# Substitutions in a minibinder against bacterial TsaE

The target is TsaE, a bacterial protein involved in making the tRNA modification threonylcarbamoyladenosine.

Target sequence: MRRVFTTTSPEETLALGERIGSLLDGGEIILLNGELGAGKTLLARGIVQGMWPAPQTRVVSPSFTLVNIYNARLDIIHVDLYRLDSEEIAHLGLEDYMDRDHVLIVEWAERACGFFRGATVDVVITHAGESSRDILISTGLPRMEALAG

Starting binder, 80 residues: PSEELRQELTRLALEFLDKYLREQGYTEIEFLEVVASQPLPEMAIVSVRGIVDGVELIMTFLLKKKGDKWVVDDPRDFPH

Predicted starting complex, target first:
Amino acid sequence: MRRVFTTTSPEETLALGERIGSLLDGGEIILLNGELGAGKTLLARGIVQGMWPAPQTRVVSPSFTLVNIYNARLDIIHVDLYRLDSEEIAHLGLEDYMDRDHVLIVEWAERACGFFRGATVDVVITHAGESSRDILISTGLPRMEALAG
Amino acid sequence: PSEELRQELTRLALEFLDKYLREQGYTEIEFLEVVASQPLPEMAIVSVRGIVDGVELIMTFLLKKKGDKWVVDDPRDFPH
């Protein structure tokens, strides 16, 4: 799949994230790219919410941690690479989470070009207006075709 | 890392995390377990398992050695 999803509000971006999260089966690596303020963290929060076993909108997502790990219906690792160089990234041990028991959500994934391999979902978020975003999703994962309808 | 360093890194991370979470409006905070490692001579990683407003998660911080001191690498201190 390679498709652009246009959202017109933060609520729609969050809802798209929840749809993505509901489709994850384990081992997926979600690579979030886009300029500062594009909505990567909001989409990531949606994905985590879509994986949570209870239908709660309350997800704790402290914004200044390097990595957050959640025990939802799958173990979710949310990492922000913005402030790291390639040597520092290599020492995070993220390869230990690249298996069927975990879902990896990576903000600023372009900082680790070539590090992530396998069941990837590439996401590029760009501004399309003040409250509007174009969210390009590219993946070979069959389960993600459900997003397209 | 040495036991002395591990304790210092733990103290720095917990002090930062407590302040940071309260600044963000979280009020029910419990720290359960802390693991510290030093993958590079000037780089340390501290992972804190806790319950924050009813949600259990692991929160991981980067600490860097500046001169003879260890400091939390606070993303709020860097330009965008």
């Amino acid at each position: 799949m390679r498709r652009v999803f246009t959202t017109t509000s933060p609520e729609e971006t969050l809802a798209l994230g929840e749809r993505i999260g509901s489709l994850l089966d384990g081992g997926e690596i979600i690579l979030l790219n886009g300029e500062l303020g594009a909505g990567k963290t909001l989409l990531a929060r949606g994905i985590v919410q879509g994986m949570w076993p209870a239908p709660q909108t309350r997800v704790v997502s402290p914004s200044f941690t390097l990595v957050n790990i959640y025990n939802a219906r799958l173990d979710i690792i949310h990492v922000d690479l913005y402030r790291l160089d390639s040597e520092e990234i290599a020492h995070l041990g993220l390869e230990d989470y690249m298996d069927r028991d975990h879902v990896l959500i990576v903000e600023w994934a372009e900082r680790a070009c070539g590090f992530f391999r396998g069941a990837t979902v590439d996401v590029v978020i760009t501004h399309a207006g003040e409250s509007s975003r174009d969210i390009l999703i590219s993946t070979g994962l069959p389960r993600m075709e459900a997003l397209a309808g | 890392p040495s036991e002395e360093l591990r304790q210092e890194l733990t103290r720095l991370a917990l002090e930062f995390l407590d302040k940071y979470l309260r600044e963000q409006g979280y009020t029910e905070i419990e720290f359960l377990e802390v693991v510290a490692s030093q993958p590079l001579p000037e780089m340390a990683i501290v992972s804190v398992r806790g319950i924050v407003d009813g949600v259990e998660l692991i929160m991981t911080f980067l600490l860097k050695k500046k001169g003879d001191k260890w400091v939390v690498d606070d993303p709020r201190d860097f330009p965008h």

The site on TsaE comprises a strand (Leu66 to Tyr70), the preceding loop around Phe64, a loop bearing Tyr82 and Arg83, and a helix presenting Glu87, Glu88 and His91. The binder's third strand pairs with the target strand through backbone hydrogen bonds. All structures here are predicted, and each outcome is computed from their interfaces rather than measured. Each variant is made from the running best, initially the starting binder, and its substitutions carry forward only where stated.

1. Changing methionine 43 to histidine and proline 75 to isoleucine makes predicted binding far weaker. In the starting binder, Met43 rests against target Glu88, and Pro75 against target Phe64 and Arg83. The variant cannot be placed reliably, and neither substitution can be singled out.

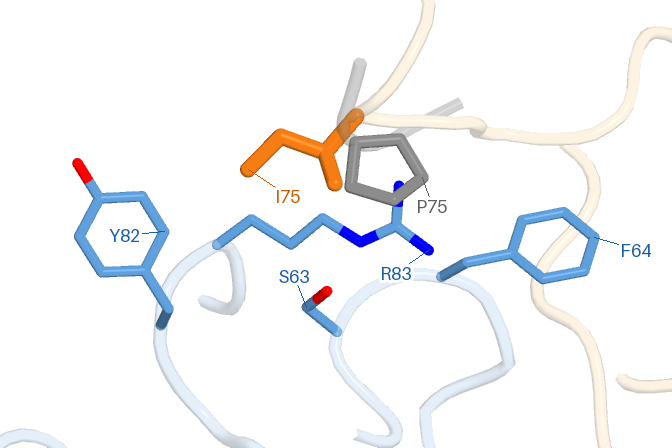
Binder proline 75 to isoleucine near target Phe64 and Arg83, with the old side chain gray, the new one orange and target residues blue. In every panel, a dashed line is a polar contact in that particular model; the description keeps to bonds found in a majority of the models.

2. With leucine 62 to tyrosine and phenylalanine 78 to tyrosine, the variant scores far below the running best. Binder Leu62 only grazes target Leu66 and Leu84, while binder Phe78 lies against target Arg83. A ring at position 62 might crowd the interface, but the modelled complex is too uncertain to show this.

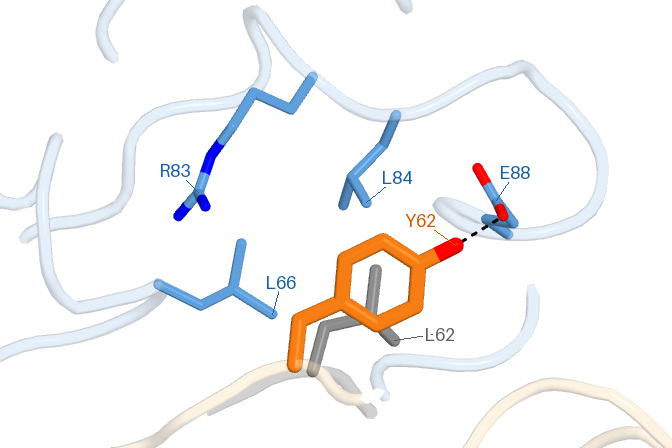
Binder leucine 62 to tyrosine, near target Leu66 and Leu84.

3. Leucine 40 to isoleucine with valine 52 to alanine gives far lower predicted affinity. The original side chains meet separate target patches: Leu40 lies on Glu87 and His91, and Val52 on Val60. Altered branching and lost bulk could loosen these contacts, although no dependable binding arrangement emerges.

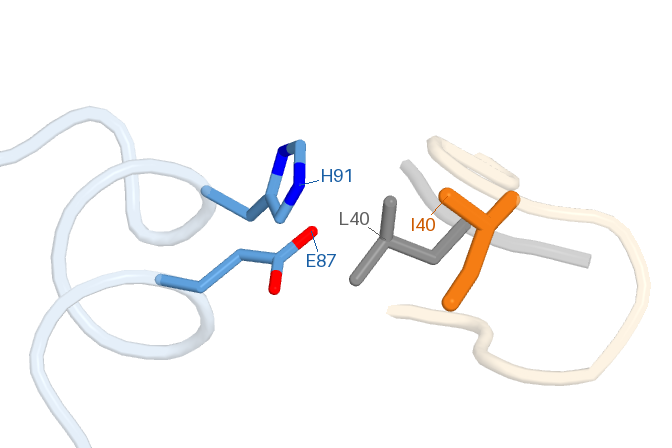
Binder leucine 40 to isoleucine, near target Glu87 and His91.

4. Tyrosine 26 to leucine with methionine 59 to threonine is inferior by the score. Binder Leu26 still meets target Val60, and binder Thr59 keeps target Thr65 while adding a hydrogen bond to Asn68. Elsewhere, packing is gained on target Leu66 and Tyr82 but lost on Trp52 and Tyr70, apparently an unfavorable exchange.

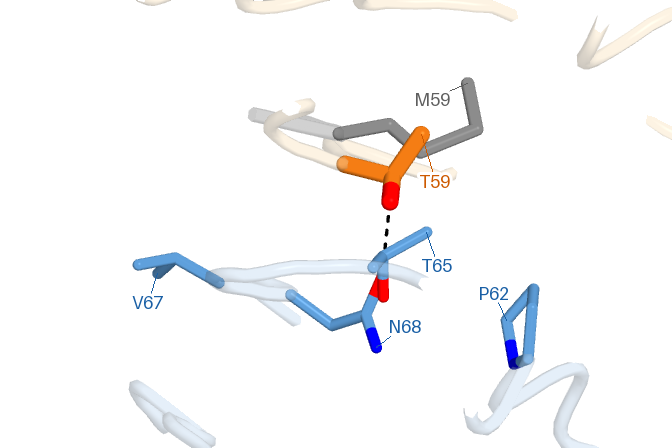
Binder methionine 59 to threonine, near target Thr65 and Asn68.

5. Methionine 59 to phenylalanine weakens predicted binding. The ring retains target Thr65 and also reaches Val60 and Pro62, while binder Arg76 loses target Phe64. The wider reach brings no benefit, suggesting that flexible methionine fits this loop better than a rigid ring.

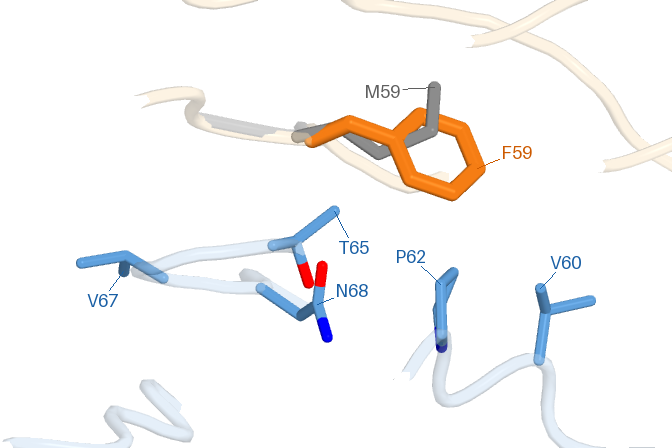
Binder methionine 59 to phenylalanine, near target Val60, Pro62 and Thr65.

6. Combining isoleucine 58 to tyrosine with arginine 76 to leucine scores below the running best. Binder Tyr58 preserves the backbone bond and packing with target Ile69, but binder Leu76 loses the arginine's contact with target Phe64. The binder shifts, gaining target Arg58 and Ser63 while giving up packing on Trp52 and Tyr70. Either substitution could be responsible.

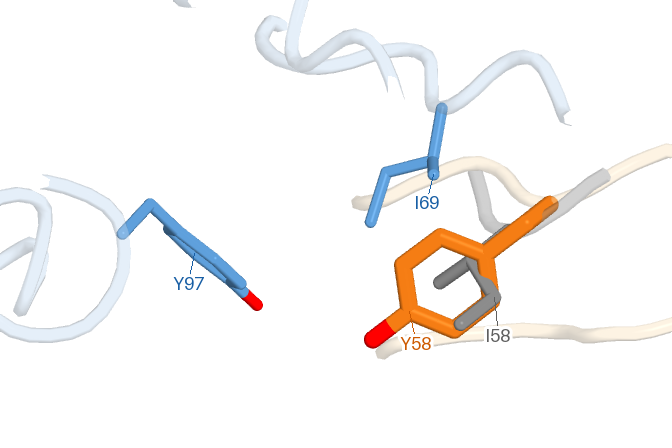
Binder isoleucine 58 to tyrosine, near target Ile69 and Tyr97.

7. After leucine 57 to serine and threonine 60 to arginine, predicted affinity is lower. Binder Leu57 originally covers target Pro62, Asn68 and Tyr70, and binder Thr60 forms backbone bonds with target Leu66 and Val67. The substitutions may disturb strand pairing, though the variant's placement is too uncertain to tell.

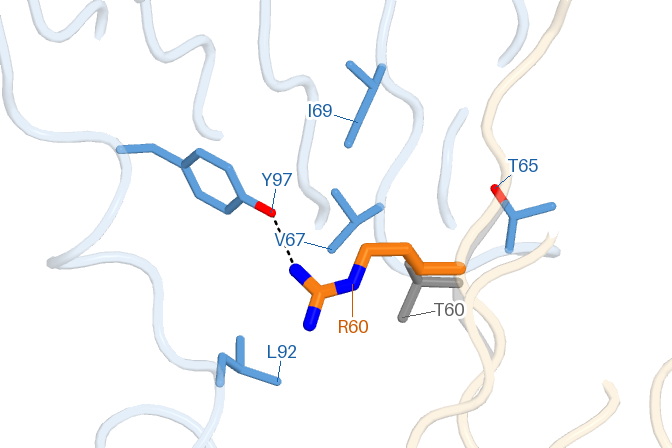
Binder threonine 60 to arginine, near target Val67, Ile69 and Leu92.

8. Tyrosine 26 to aspartate with proline 79 to glutamine scores about level with the running best, which stays. Neither new side chain holds a steady contact, whereas Tyr26 meets target Val60 and Pro79 brushes target Tyr82. Added packing by binder Leu40 and Leu62 may compensate, or the lost contacts may matter little.

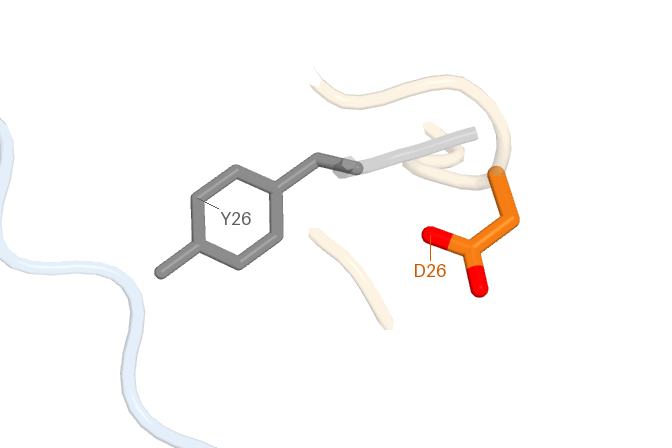
Binder tyrosine 26 to aspartate, with the old binder laid onto the new pose and no target residue near enough to draw.

9. Lysine 64 to arginine with phenylalanine 78 to tyrosine strengthens predicted binding, and both carry forward. Binder Arg64 keeps the salt bridge to target Glu88 and adds a hydrogen bond to the backbone of target Arg83, as its branched, donor-rich tip allows. Binder Tyr78 now contacts target Tyr82 as well as Arg83. Their shares are unresolved, but tolerance of Tyr78 points to Tyr62 as the likelier problem in variant 2.

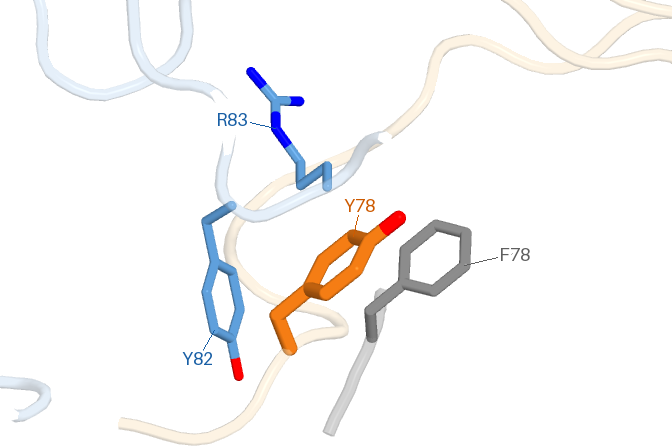
Binder phenylalanine 78 to tyrosine, near target Tyr82 and Arg83.

10. Leucine 40 to alanine lowers predicted affinity. In the running best, the leucine spans target Glu87, Glu88 and His91, whereas alanine scarcely reaches His91. Even this charged helix seems to offer useful packing surface along the carbon portions of its side chains.

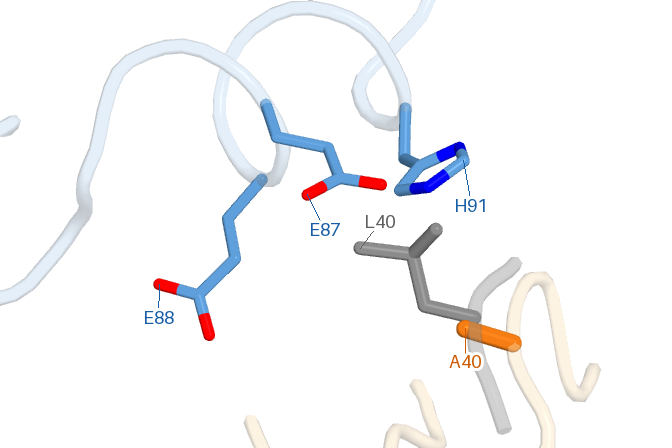
Binder leucine 40 to alanine, near target Glu87, Glu88 and His91.

11. With tyrosine 20 to serine and glutamine 24 to glutamate, the variant scores above the running best and replaces it. Binder Ser20 retains contact with target Phe64. Where binder Gln24 only skims target Ser63 and Phe64, Glu24 settles against both and hydrogen bonds to the serine's backbone and side chain. These bonds plausibly help, although the substitutions are not separated and binder His80 also gains a backbone bond to target Gly37.

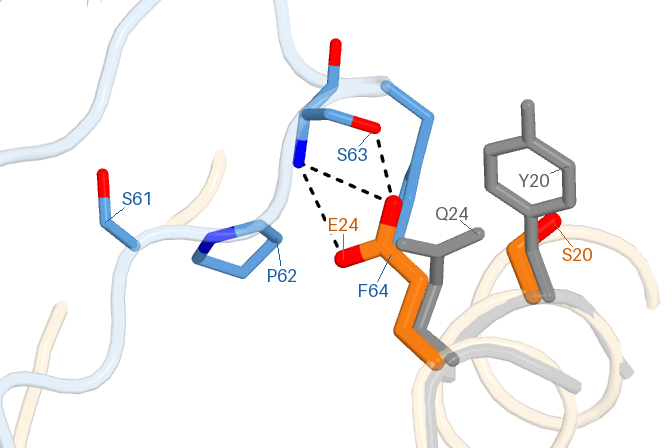
Binder glutamine 24 to glutamate and tyrosine 20 to serine, near target Ser63 and Phe64.

12. Methionine 43 to histidine, now alone, is inferior by the score. Histidine keeps the contact with target Glu88 and adds a hydrogen bond to it. That bond may not repay the cost of removing water from a polar ring, but the contacts alone do not explain the decline.

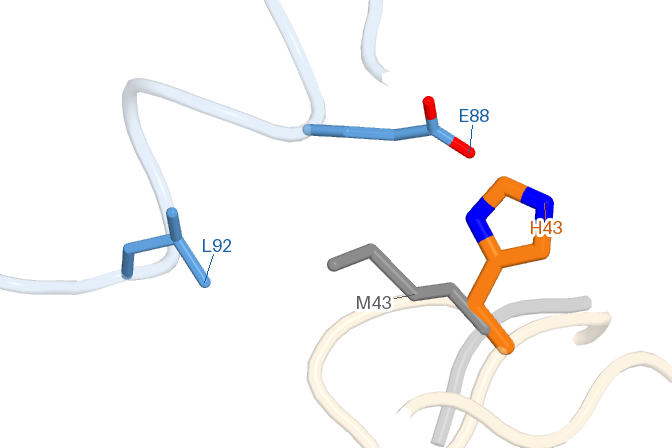
Binder methionine 43 to histidine, near target Glu88 and Leu92.

13. Glutamate 24 to isoleucine with leucine 40 to arginine leaves predicted binding far weaker. Binder Ile24 touches target Phe64, but its side chain cannot hydrogen bond to target Ser63. Binder Tyr26 and Phe61 also lose contacts with that loop. Binder Arg40 forms salt bridges with target Glu87 and Glu88, yet this charge pairing does not rescue the combination.

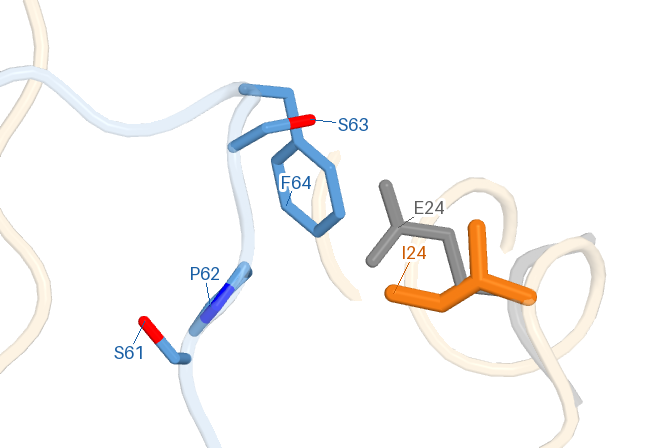
Binder glutamate 24 to isoleucine, near target Ser63 and Phe64.

14. Tyrosine 78 to tryptophan scores below the running best. Both rings lie against target Tyr82 and Arg83, but the backbone bond between binder His80 and target Gly37 disappears. The larger ring may displace the binder's tail without gaining anything in return.

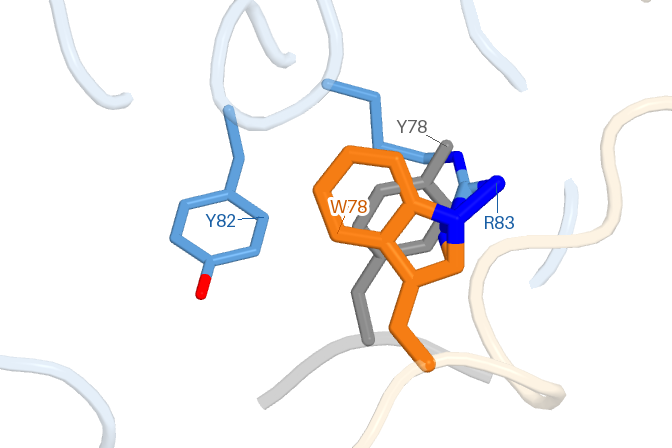
Binder tyrosine 78 to tryptophan, near target Tyr82 and Arg83.

15. Phenylalanine 61 to asparagine gives higher predicted affinity and carries forward. The asparagine only grazes target Phe64 and Thr65, where the ring sits closely. Binder Leu62 gains target Leu84, and binder His80 trades its bond to target Gly37 for packing on Leu36. Removing bulk may let neighboring residues settle better, though the contacts give no clear cause.

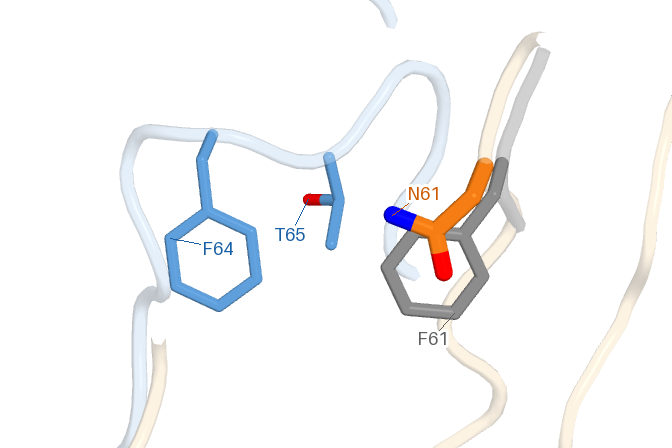
Binder phenylalanine 61 to asparagine, near target Phe64 and Thr65.

16. Isoleucine 58 to methionine with leucine 62 to valine weakens predicted binding. Binder Met58 preserves the contacts with target Ile69, while the shorter Val62 keeps target Leu66 but loses Leu84. That loss may outweigh new contacts from binder Asn61 to target Phe64 and Thr65, although a cost from Met58 cannot be excluded.

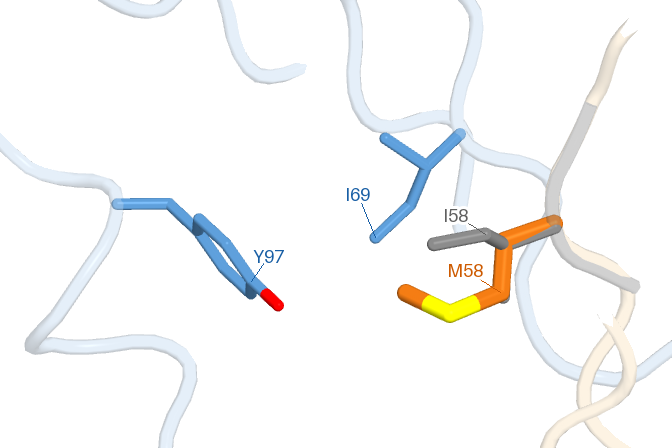
Binder isoleucine 58 to methionine, near target Ile69 and Tyr97.

The overall best is variant 15, which scores far above the starting binder and carries Ser20, Glu24, Asn61, Arg64 and Tyr78.

Final sequence: PSEELRQELTRLALEFLDKSLREEGYTEIEFLEVVASQPLPEMAIVSVRGIVDGVELIMTNLLRKKGDKWVVDDPRDYPH

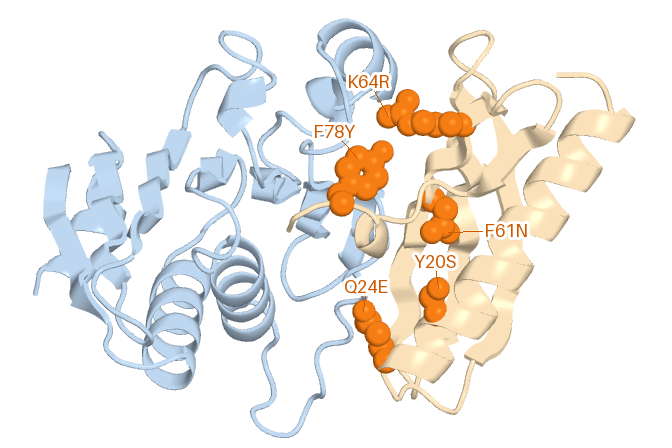
The final complex, with the target pale blue, the binder pale orange and side chains that differ from the start as orange spheres.

The predictions favor a binder that pairs its backbone at positions 58 and 60 with the TsaE strand, flanked by nonaromatic hydrophobic side chains at 57, 59 and 62. They favor glutamate at binder position 24 facing target Ser63, with the surrounding helix and Pro75 enclosing target Phe64. Arginine at binder position 64 links target Arg83 and Glu88, tyrosine at 78 covers target Tyr82 and Arg83, and binder Leu40 and Met43 suit the acidic helix. Several of these preferences rest on paired substitutions. Single substitutions argue against alanine at binder position 40, histidine at 43, phenylalanine at 59 or 61, and tryptophan at 78, suggesting that fit matters more here than extra bulk or an added hydrogen bond.